The target is methylated-DNA--protein-cysteine methyltransferase from Candida glabrata.

Target sequence: MEDLLYSFVVTDITSALVFVRRQTDALVYASLGLNKKQLLKGARTAFNQLSKKSAIHYNFKQIEVESEQEHVEKFQDTVNKFTKLLEGHIVKDLHYEYMFGTSLQHRIWDELVKIPHGKVTTYKEIADKLKIKNGSRAIGSGIGSNNIAIVIPCHRVVCSNGTLSGYKWSTSLKRKLLEREHVYASNKKDALNKDTKISLMKYKYSA

Starting binder: MTEAARDEWRYSVYLRIKAQEGVFEFVRELIGDPAISPDDLWVVWRIYANQRFPLAGERREKAANLDAMERRLRAAGYAEQVEQFQ

Folding the sequences together gives this model.
């Protein structure tokens, strides 16, 4: 049995549910939304599926109050760093770890983490860099499997034509996250936020 | 108000509430402003509900403001949003 420490973060654009693995002090899960019950249900589903593979029972422990215990202090520090990331700040030394995903998904997520604050890349460019068959579709699927919002910056990946397309936690939130990083849409549309276009000339990251 | 202006205002309100100095008066002024839309008030409510205050007098002030915002939000059709956040 392993303890997973969690709390909710609340900002102007969203709430977030954040989990830290007690054994490693690493952030292992973060999801975004406005419904706390739905967020917690999603986390339980994800960790129950993981438990079937690991044969480990994951115990959810909510941290609501300050404590002088070292692991609570480390937890609060991690949550504060996550909150700064969600607010659009650059944060260094946030400790995270993959508890979910396949080897291919980990390769994808490691490439996402390299995308700097204030920059974007495309599904095609990630697929080309990783030399993955069925390129952009495979990248999109791997991105949709991300269980660590913001820290693995899948909001920084757009289509080759600059459209946002989708985001696991909504296209509206993807646009707002990019705006906090000073990445602004180049077009004005009354349509769905997924039709918003980002200037690749202005914002594309080239390693 | 444009969406960009609304987002900027909401961020400024978030920072103001997070700072907590003078927060009870600030929120009371927002509650009393009929120009504040229910969508905006719901954002204010969500941020404010998450604030913690150590003193009993502060907790009473927080509760009074939350009650006033919830009444206005429920009257505007936001009852489900309020329930789902809790």
């Amino acid at each position: 049995m392993e303890d997973l420490l969690y709390s909710f973060v609340v900002t102007d654009i969203t709430s977030a549910l954040v989990f830290v693995r007690r054994q490693t002090d690493a952030l292992v899960y973060a999801s975004l939304g406005l419904n706390k019950k739905q967020l917690l249900k999603g986390a339980r589903t994800a960790f129950n599926q993981l438990s079937k593979k690991s044969a480990i029972h994951y115990n959810f422990k909510q941290i609501e109050v300050e404590s002088e215990q070292e692991h609570v202090e480390k937890f609060q520090d991690t949550v504060n760093k996550f909150t700064k990331l969600l607010e659009g700040h650059i944060v260094k030394d946030l400790h995270y770890e993959y508890m979910f995903g396949t080897s291919l998904q980990h390769r994808i997520w490691d490439e996402l983490v390299k995308i700097p604050h204030g920059k974007v890349t495309t599904y095609k460019e990630i697929a080309d860099k990783l030399k993955i068959k069925n390129g952009s579709r495979a990248i999109g699927s791997g991105i949709g499997s991300n269980n660590i919002a913001i820290v693995i910056p899948c909001h920084r990946v757009v289509c080759s034509n600059g459209t946002l397309s989708g985001y696991k936690w909504s296209t509206s939130l993807k646009r707002k996250l990019l705006e906090r990083e000073h990445v602004y849409a180049s077009n004005k549309k009354d349509a769905l936020n997924k039709d918003t276009k980002i200037s690749l000339m202005k914002y594309k990251y080239s390693a | 108000m444009t969406e960009a202006a609304r987002d900027e205002w909401r961020y400024s309100v978030y920072l103001r509430i997070k700072a907590q100095e003078g927060v009870f008066e600030f929120v009371r002024e927002l509650i009393g402003d009929p120009a504040i839309s229910p969508d905006d008030l719901w954002v204010v409510w969500r941020i404010y509900a998450n604030q913690r205050f150590p003193l009993a007098g502060e907790r009473r002030e927080k509760a009074a403001n939350l009650d006033a915002m919830e009444r206005r939000l429920r009257a505007a059709g936001y009852a489900e949003q309020v329930e789902q956040f809790q």

All structures and effects here are computed, so each verdict rests on a prediction and not on a measurement.

The first step, Met69Ala, is predicted to be slightly helpful. This position in the binder's helix 4 has no lasting contact with the target as either methionine or alanine, so the interface does not explain the gain. The mutant becomes the parent, the design on which further mutations are made.

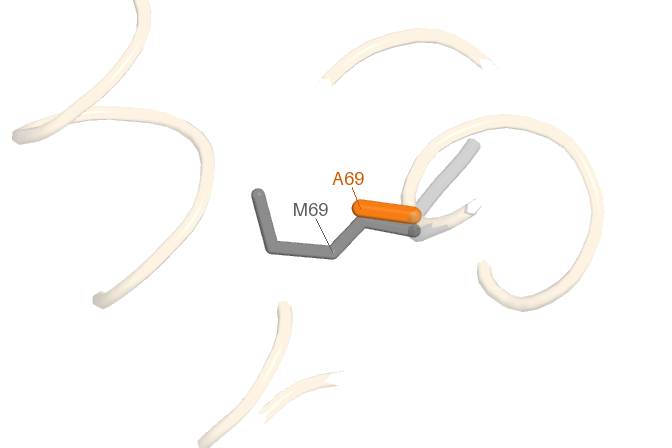
Met69Ala, with the old side chain gray and the new one orange; target residues, blue in these close-ups, are too distant to appear here. The close-ups each come from a single predicted structure, whose polar contacts are dashed; the description keeps to bonds found in a majority of the models.

Tyr11Ser, in helix 1, has a slightly negative predicted effect and is dropped. The tyrosine lies against target Asp12 and Arg180, and its backbone hydrogen-bonds to that aspartate. Serine loses the bond and only grazes the two residues, probably because it is too short to cover the surface that the ring covers.

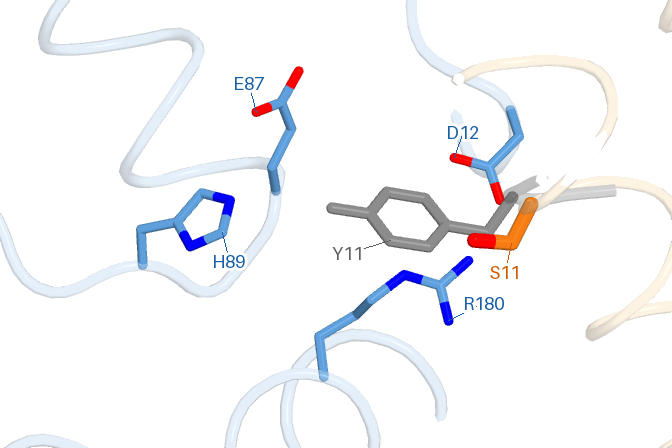
Tyr11Ser beside target Asp12, Glu87, His89 and Arg180.

At the same position, Tyr11Arg is expected to reduce affinity slightly. Arginine is long enough to keep the packing against target Asp12 and Arg180, and it trades the hydrogen bond to Asp12 for one to the backbone of target Glu87. It also brings a positive charge close to Arg180, which may offset the benefit of its reach. The parent keeps its tyrosine.

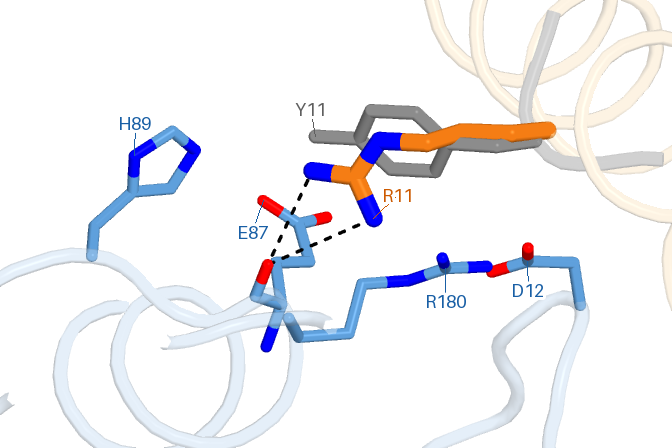
Tyr11Arg with target Asp12, Glu87, His89 and Arg180.

One turn along helix 1, Tyr14Asn is predicted to be harmful. Tyr14 rests on target Thr11, Asp12 and Glu87 and hydrogen-bonds to the glutamate. Asparagine still makes a hydrogen bond to Glu87 but packs only against Asp12. The polar link alone seems insufficient without the broad face of the ring, and the tyrosine stays.

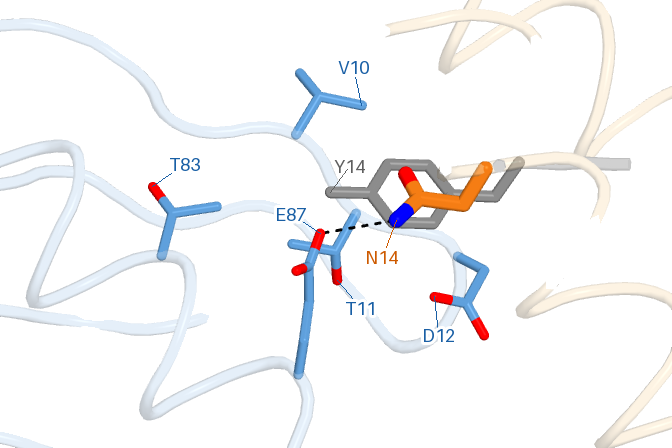
Tyr14Asn among target Val10, Thr11, Asp12, Thr83 and Glu87.

Asp67Arg, in helix 4, is predicted to be harmless but no improvement, and it is not carried forward. Neither side chain engages the target, which is presumably why a full charge reversal matters so little. New contacts appear elsewhere, including a salt bridge from binder Asp7 to target Arg175, without a net benefit.

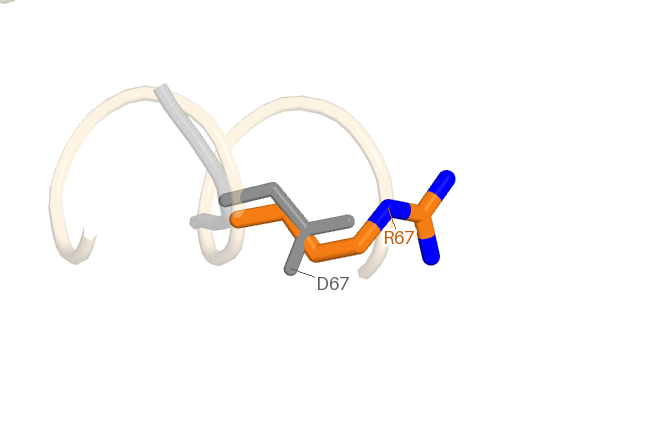
Asp67Arg, with no target residue near enough to draw.

The next step, Asp40Asn+Trp42Ala in helix 3, is expected to enhance affinity, and both mutations enter the parent. Position 40 has no steady partner on the target before or after, and alanine gives up only the tryptophan's glancing touch on target Leu34. Meanwhile binder Phe85 moves from target Val10 and Lys36 onto Leu34. Removing the bulky indole may allow that rearrangement, but the step also removes a negative charge, and the two contributions cannot be separated.

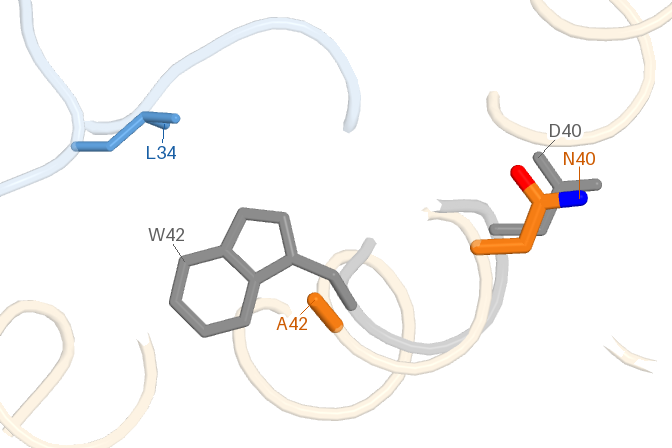
Asp40Asn+Trp42Ala, shown with target Leu34.

For Tyr14Leu+Arg46Ser, the predicted effect is strongly negative, and the parent stands. In the parent, Arg46 reaches from helix 3 to lie against target Val10, Thr14 and Leu34, hydrogen-bonding to Ser15 and to the backbone of Thr11, Asp12 and Thr14. Serine is too short to span that site, and leucine at binder position 14 has no hydroxyl to offer target Glu87. The mutant cannot be placed reliably on the target, so its contacts are unknown, as is each mutation's share of the damage.

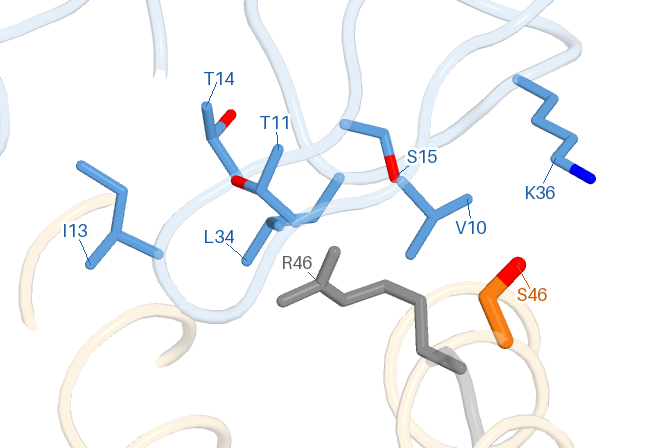
The Arg46Ser site with target Val10, Thr11, Ile13, Thr14, Ser15, Leu34 and Lys36.

Phe24Gln, in helix 2, leaves predicted affinity about where it is. Neither the aromatic ring nor the amide holds a contact with the target, which fits the neutral result. The mutation is not kept.

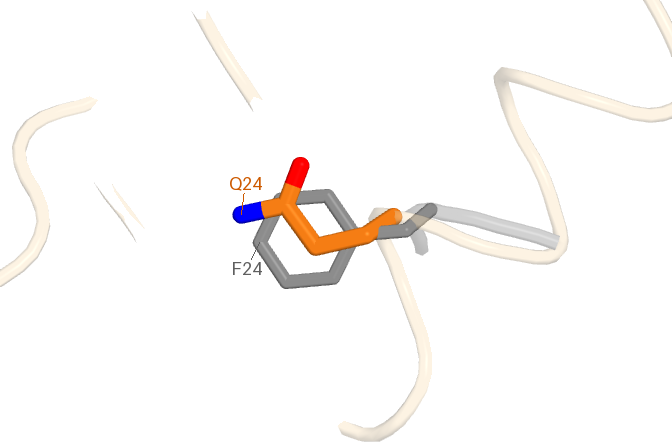
Phe24Gln, with no target residue within drawing range.

Arg6Gln+Gln84Glu is predicted to be harmful and is set aside. In helix 1, replacing Arg6 removes a positive charge near target Lys176, which would ordinarily look favorable. In helix 5, Gln84 leans on target Asn35 and shares a main-chain hydrogen bond with target Lys36; glutamate keeps the packing and bonds to Asn35, but loses the main-chain link. That loss or the new negative charge could be responsible, though a cost at position 6 cannot be excluded.

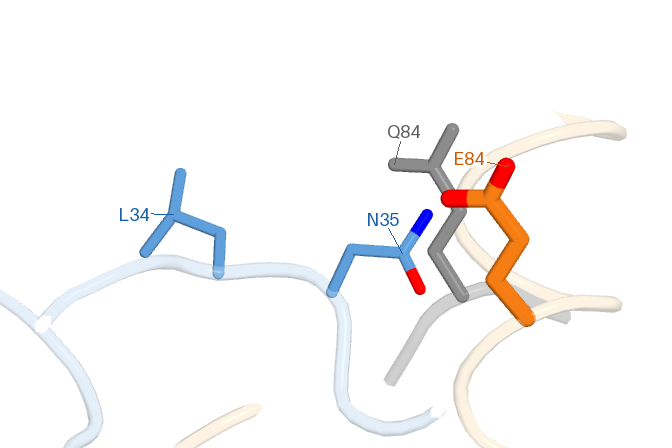
Gln84Glu next to target Leu34 and Asn35.

Ala42Leu+Gln84Glu is expected to reduce affinity as well. Leu42 finds no stable target contact, and this time Glu84 keeps both the packing on target Asn35 and the main-chain bond to Lys36. Elsewhere, binder Arg46 loses its bond to the backbone of target Asp12 and its packing on Thr14, while binder Phe85 leaves target Leu34, as it does in the previous step. Glu84 is the common suspect in these two results, but it is never tried alone. The parent is unchanged.

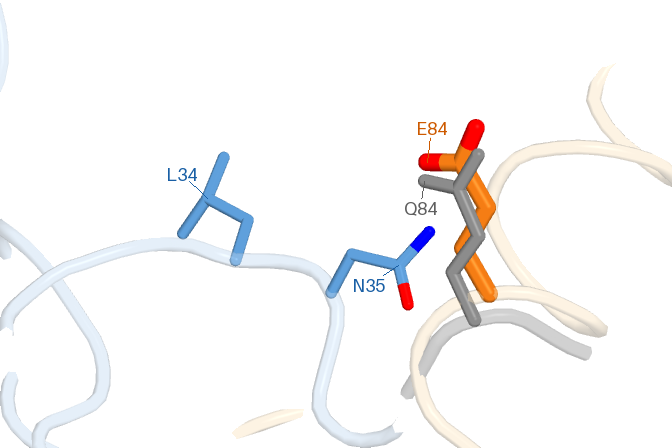
Gln84Glu from the Ala42Leu+Gln84Glu step, with target Leu34 and Asn35.

Within helix 1, Glu3Asp+Tyr14Phe is predicted to be very harmful and is discarded, although both mutations are conservative. Glu3 forms a salt bridge with target Arg175; aspartate, a methylene shorter, loses it and merely brushes target Lys189. Phenylalanine preserves the packing on target Thr11, Asp12 and Glu87 but cannot hydrogen-bond to the glutamate. Binder Gln84 also loses its main-chain bond to target Lys36. Well-placed polar contacts appear to matter here, though the step does not show which matters most.

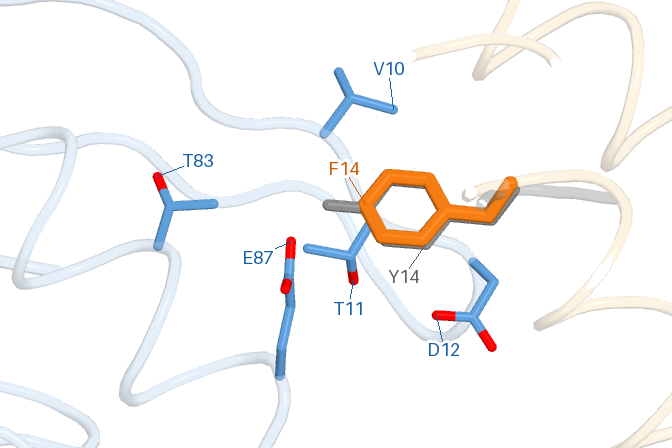
Tyr14Phe against target Val10, Thr11, Asp12, Thr83 and Glu87.

The predicted effect of Phe85Leu, in helix 5, is negative. Phenylalanine sits against target Leu34, whereas the smaller leucine makes no persistent contact, and the neighboring binder Gln84 loses its main-chain bond to target Lys36. The ring plausibly helps hold this end of the binder against the target loop, and it is retained.

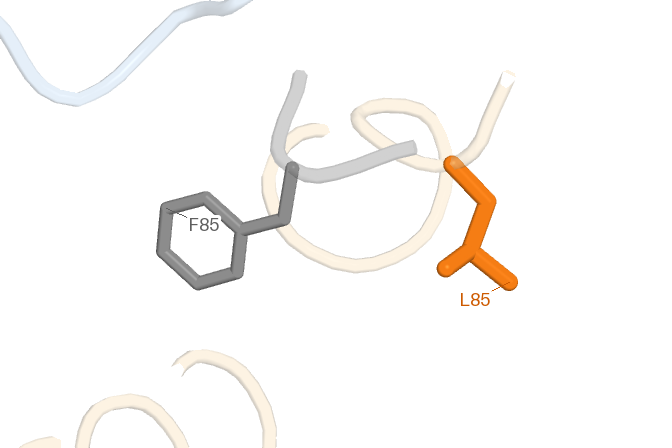
Phe85Leu, with the old binder superposed on the new pose and no target residue close enough to show.

Gln20Gly+Arg52Gly, both in binder loops, is expected to reduce affinity and is not adopted. Gln20 has no regular target contact, Arg52 only skims target Glu64, and neither glycine engages the target. So little is lost directly that the contacts hardly explain the result. The extra backbone freedom of glycine may make the loops less well organized.

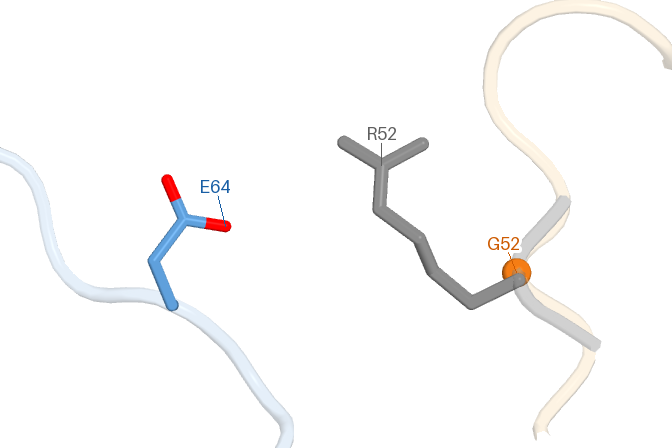
Arg52Gly near target Glu64.

Arg46His is predicted to be strongly harmful, so the arginine remains. Histidine still touches target Val10 and hydrogen-bonds to Ser15, but the bonds to the target backbone at Thr11, Asp12 and Thr14 disappear, along with the packing on Thr14 and Leu34. The salt bridge from binder Glu3 to target Arg175 goes too. Here position 46 is changed on its own, and the likely lesson is that the site needs arginine's length and its guanidinium group, which can donate hydrogen bonds to several backbone carbonyls at once.

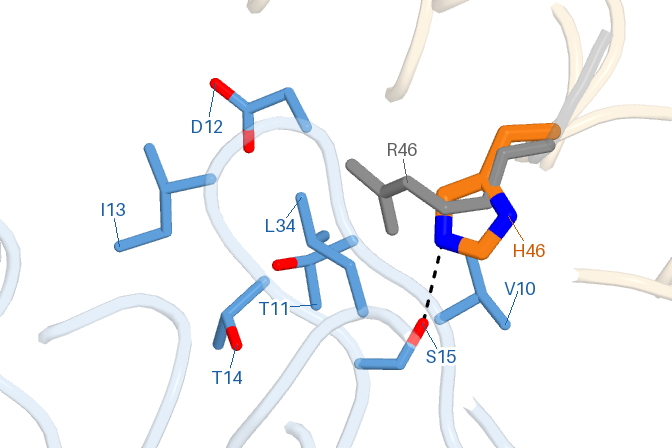
Arg46His with target residues Val10 through Ser15 and Leu34.

Next door in helix 3, Trp45Tyr has a slightly positive predicted effect and joins the parent. Neither ring is in sustained contact with the target. Binder Ile47 gains packing on target Val10, while binder Phe85 comes away from target Leu34. A small adjustment in how helix 3 sits is possible, but the same Ile47 contact also appears in steps that bring no gain, so the cause is unclear.

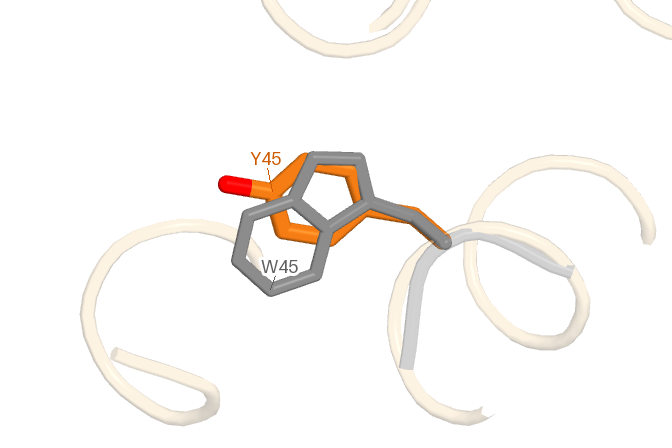
Trp45Tyr, with no target residue close enough to appear.

Glu3Phe+Arg52Tyr is expected to reduce affinity, and neither mutation is kept. Glu3 gives up its salt bridge with target Arg175 for a phenylalanine lying on target Lys189. Arg52, which in this parent hydrogen-bonds to the backbone of target Glu64, becomes a tyrosine resting on target Val65. Both mutations exchange a polar interaction for aromatic packing, apparently a poor trade in at least one place.

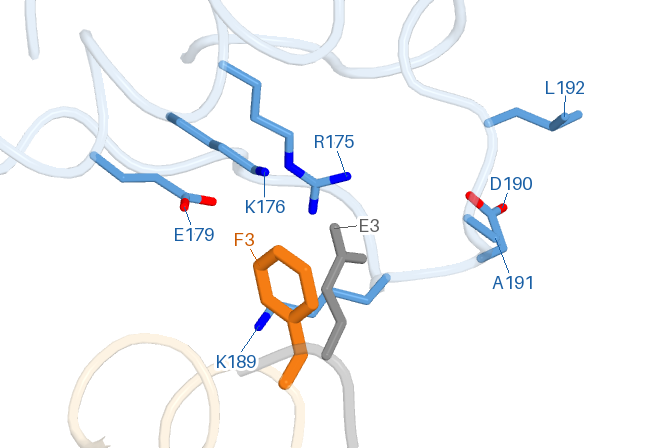
Glu3Phe with target residues including Arg175, Lys176, Glu179 and Lys189.

Arg10Tyr, in helix 1, has a large negative predicted effect and is rejected. Arg10 sits near the like charge of target Lys176, so a neutral replacement might seem attractive, yet the mutant yields no dependable binding geometry. The parent's contacts do not explain this. The arginine may support the binder's own structure, or the rigid ring may not fit.

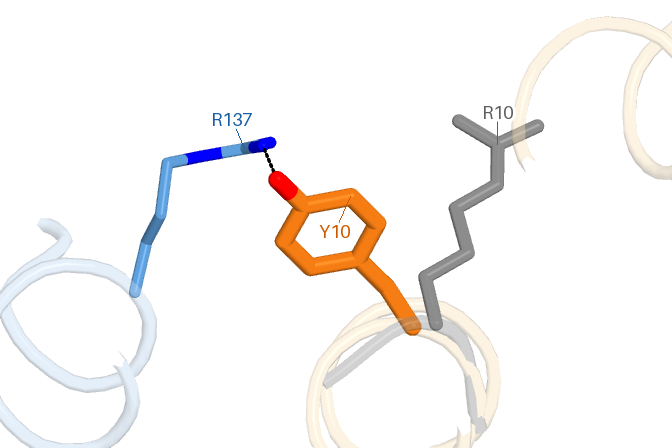
Arg10Tyr, with the old binder superposed on the new pose and target Arg137 drawn.

The best design overall carries Asp40Asn+Trp42Ala+Trp45Tyr+Met69Ala. It is predicted to bind far better than the starting binder, and its interface is modelled with confidence.

Final binder: MTEAARDEWRYSVYLRIKAQEGVFEFVRELIGDPAISPDNLAVVYRIYANQRFPLAGERREKAANLDAAERRLRAAGYAEQVEQFQ

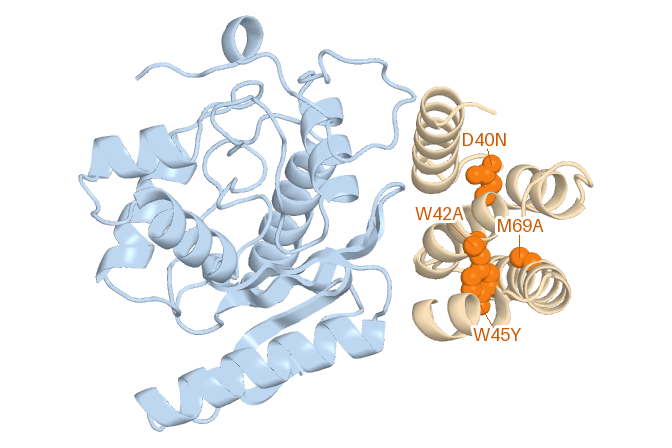
The whole final complex, with the target pale blue, the binder pale orange and the side chains that differ from the start as orange spheres.

For this target, the predictions favor a binder whose helices 1 and 3 grip the stretch from target Val10 to Ser15. The clearest preference is for arginine at binder position 46, bonding to the target backbone, with binder Ile47 and Asn50 packing alongside on target Val10. On helix 1, position 14 does best as tyrosine, which combines ring packing with a hydrogen bond to target Glu87, also the salt-bridge partner of binder Lys18. Position 11 more mildly prefers tyrosine to a small or positively charged side chain, and Arg10 is best left in place despite its like-charged neighbor.

Toward the edges, the favored binder has Glu3 reaching target Arg175, a neutral Gln84 against target Asn35 and Lys36, and Arg52 near target Glu64, although the evidence for each comes from paired mutations. Position 85 prefers phenylalanine to leucine, even though its packing does not persist in the final model.

The predictions argue against shortening the contact side chains, trading their polar groups for packing alone, or putting glycine into both loop positions. The gains all come from steps that reduce bulk, in one case along with a negative charge, at positions with little or no target contact, while the residues that carry the interface stay as they are.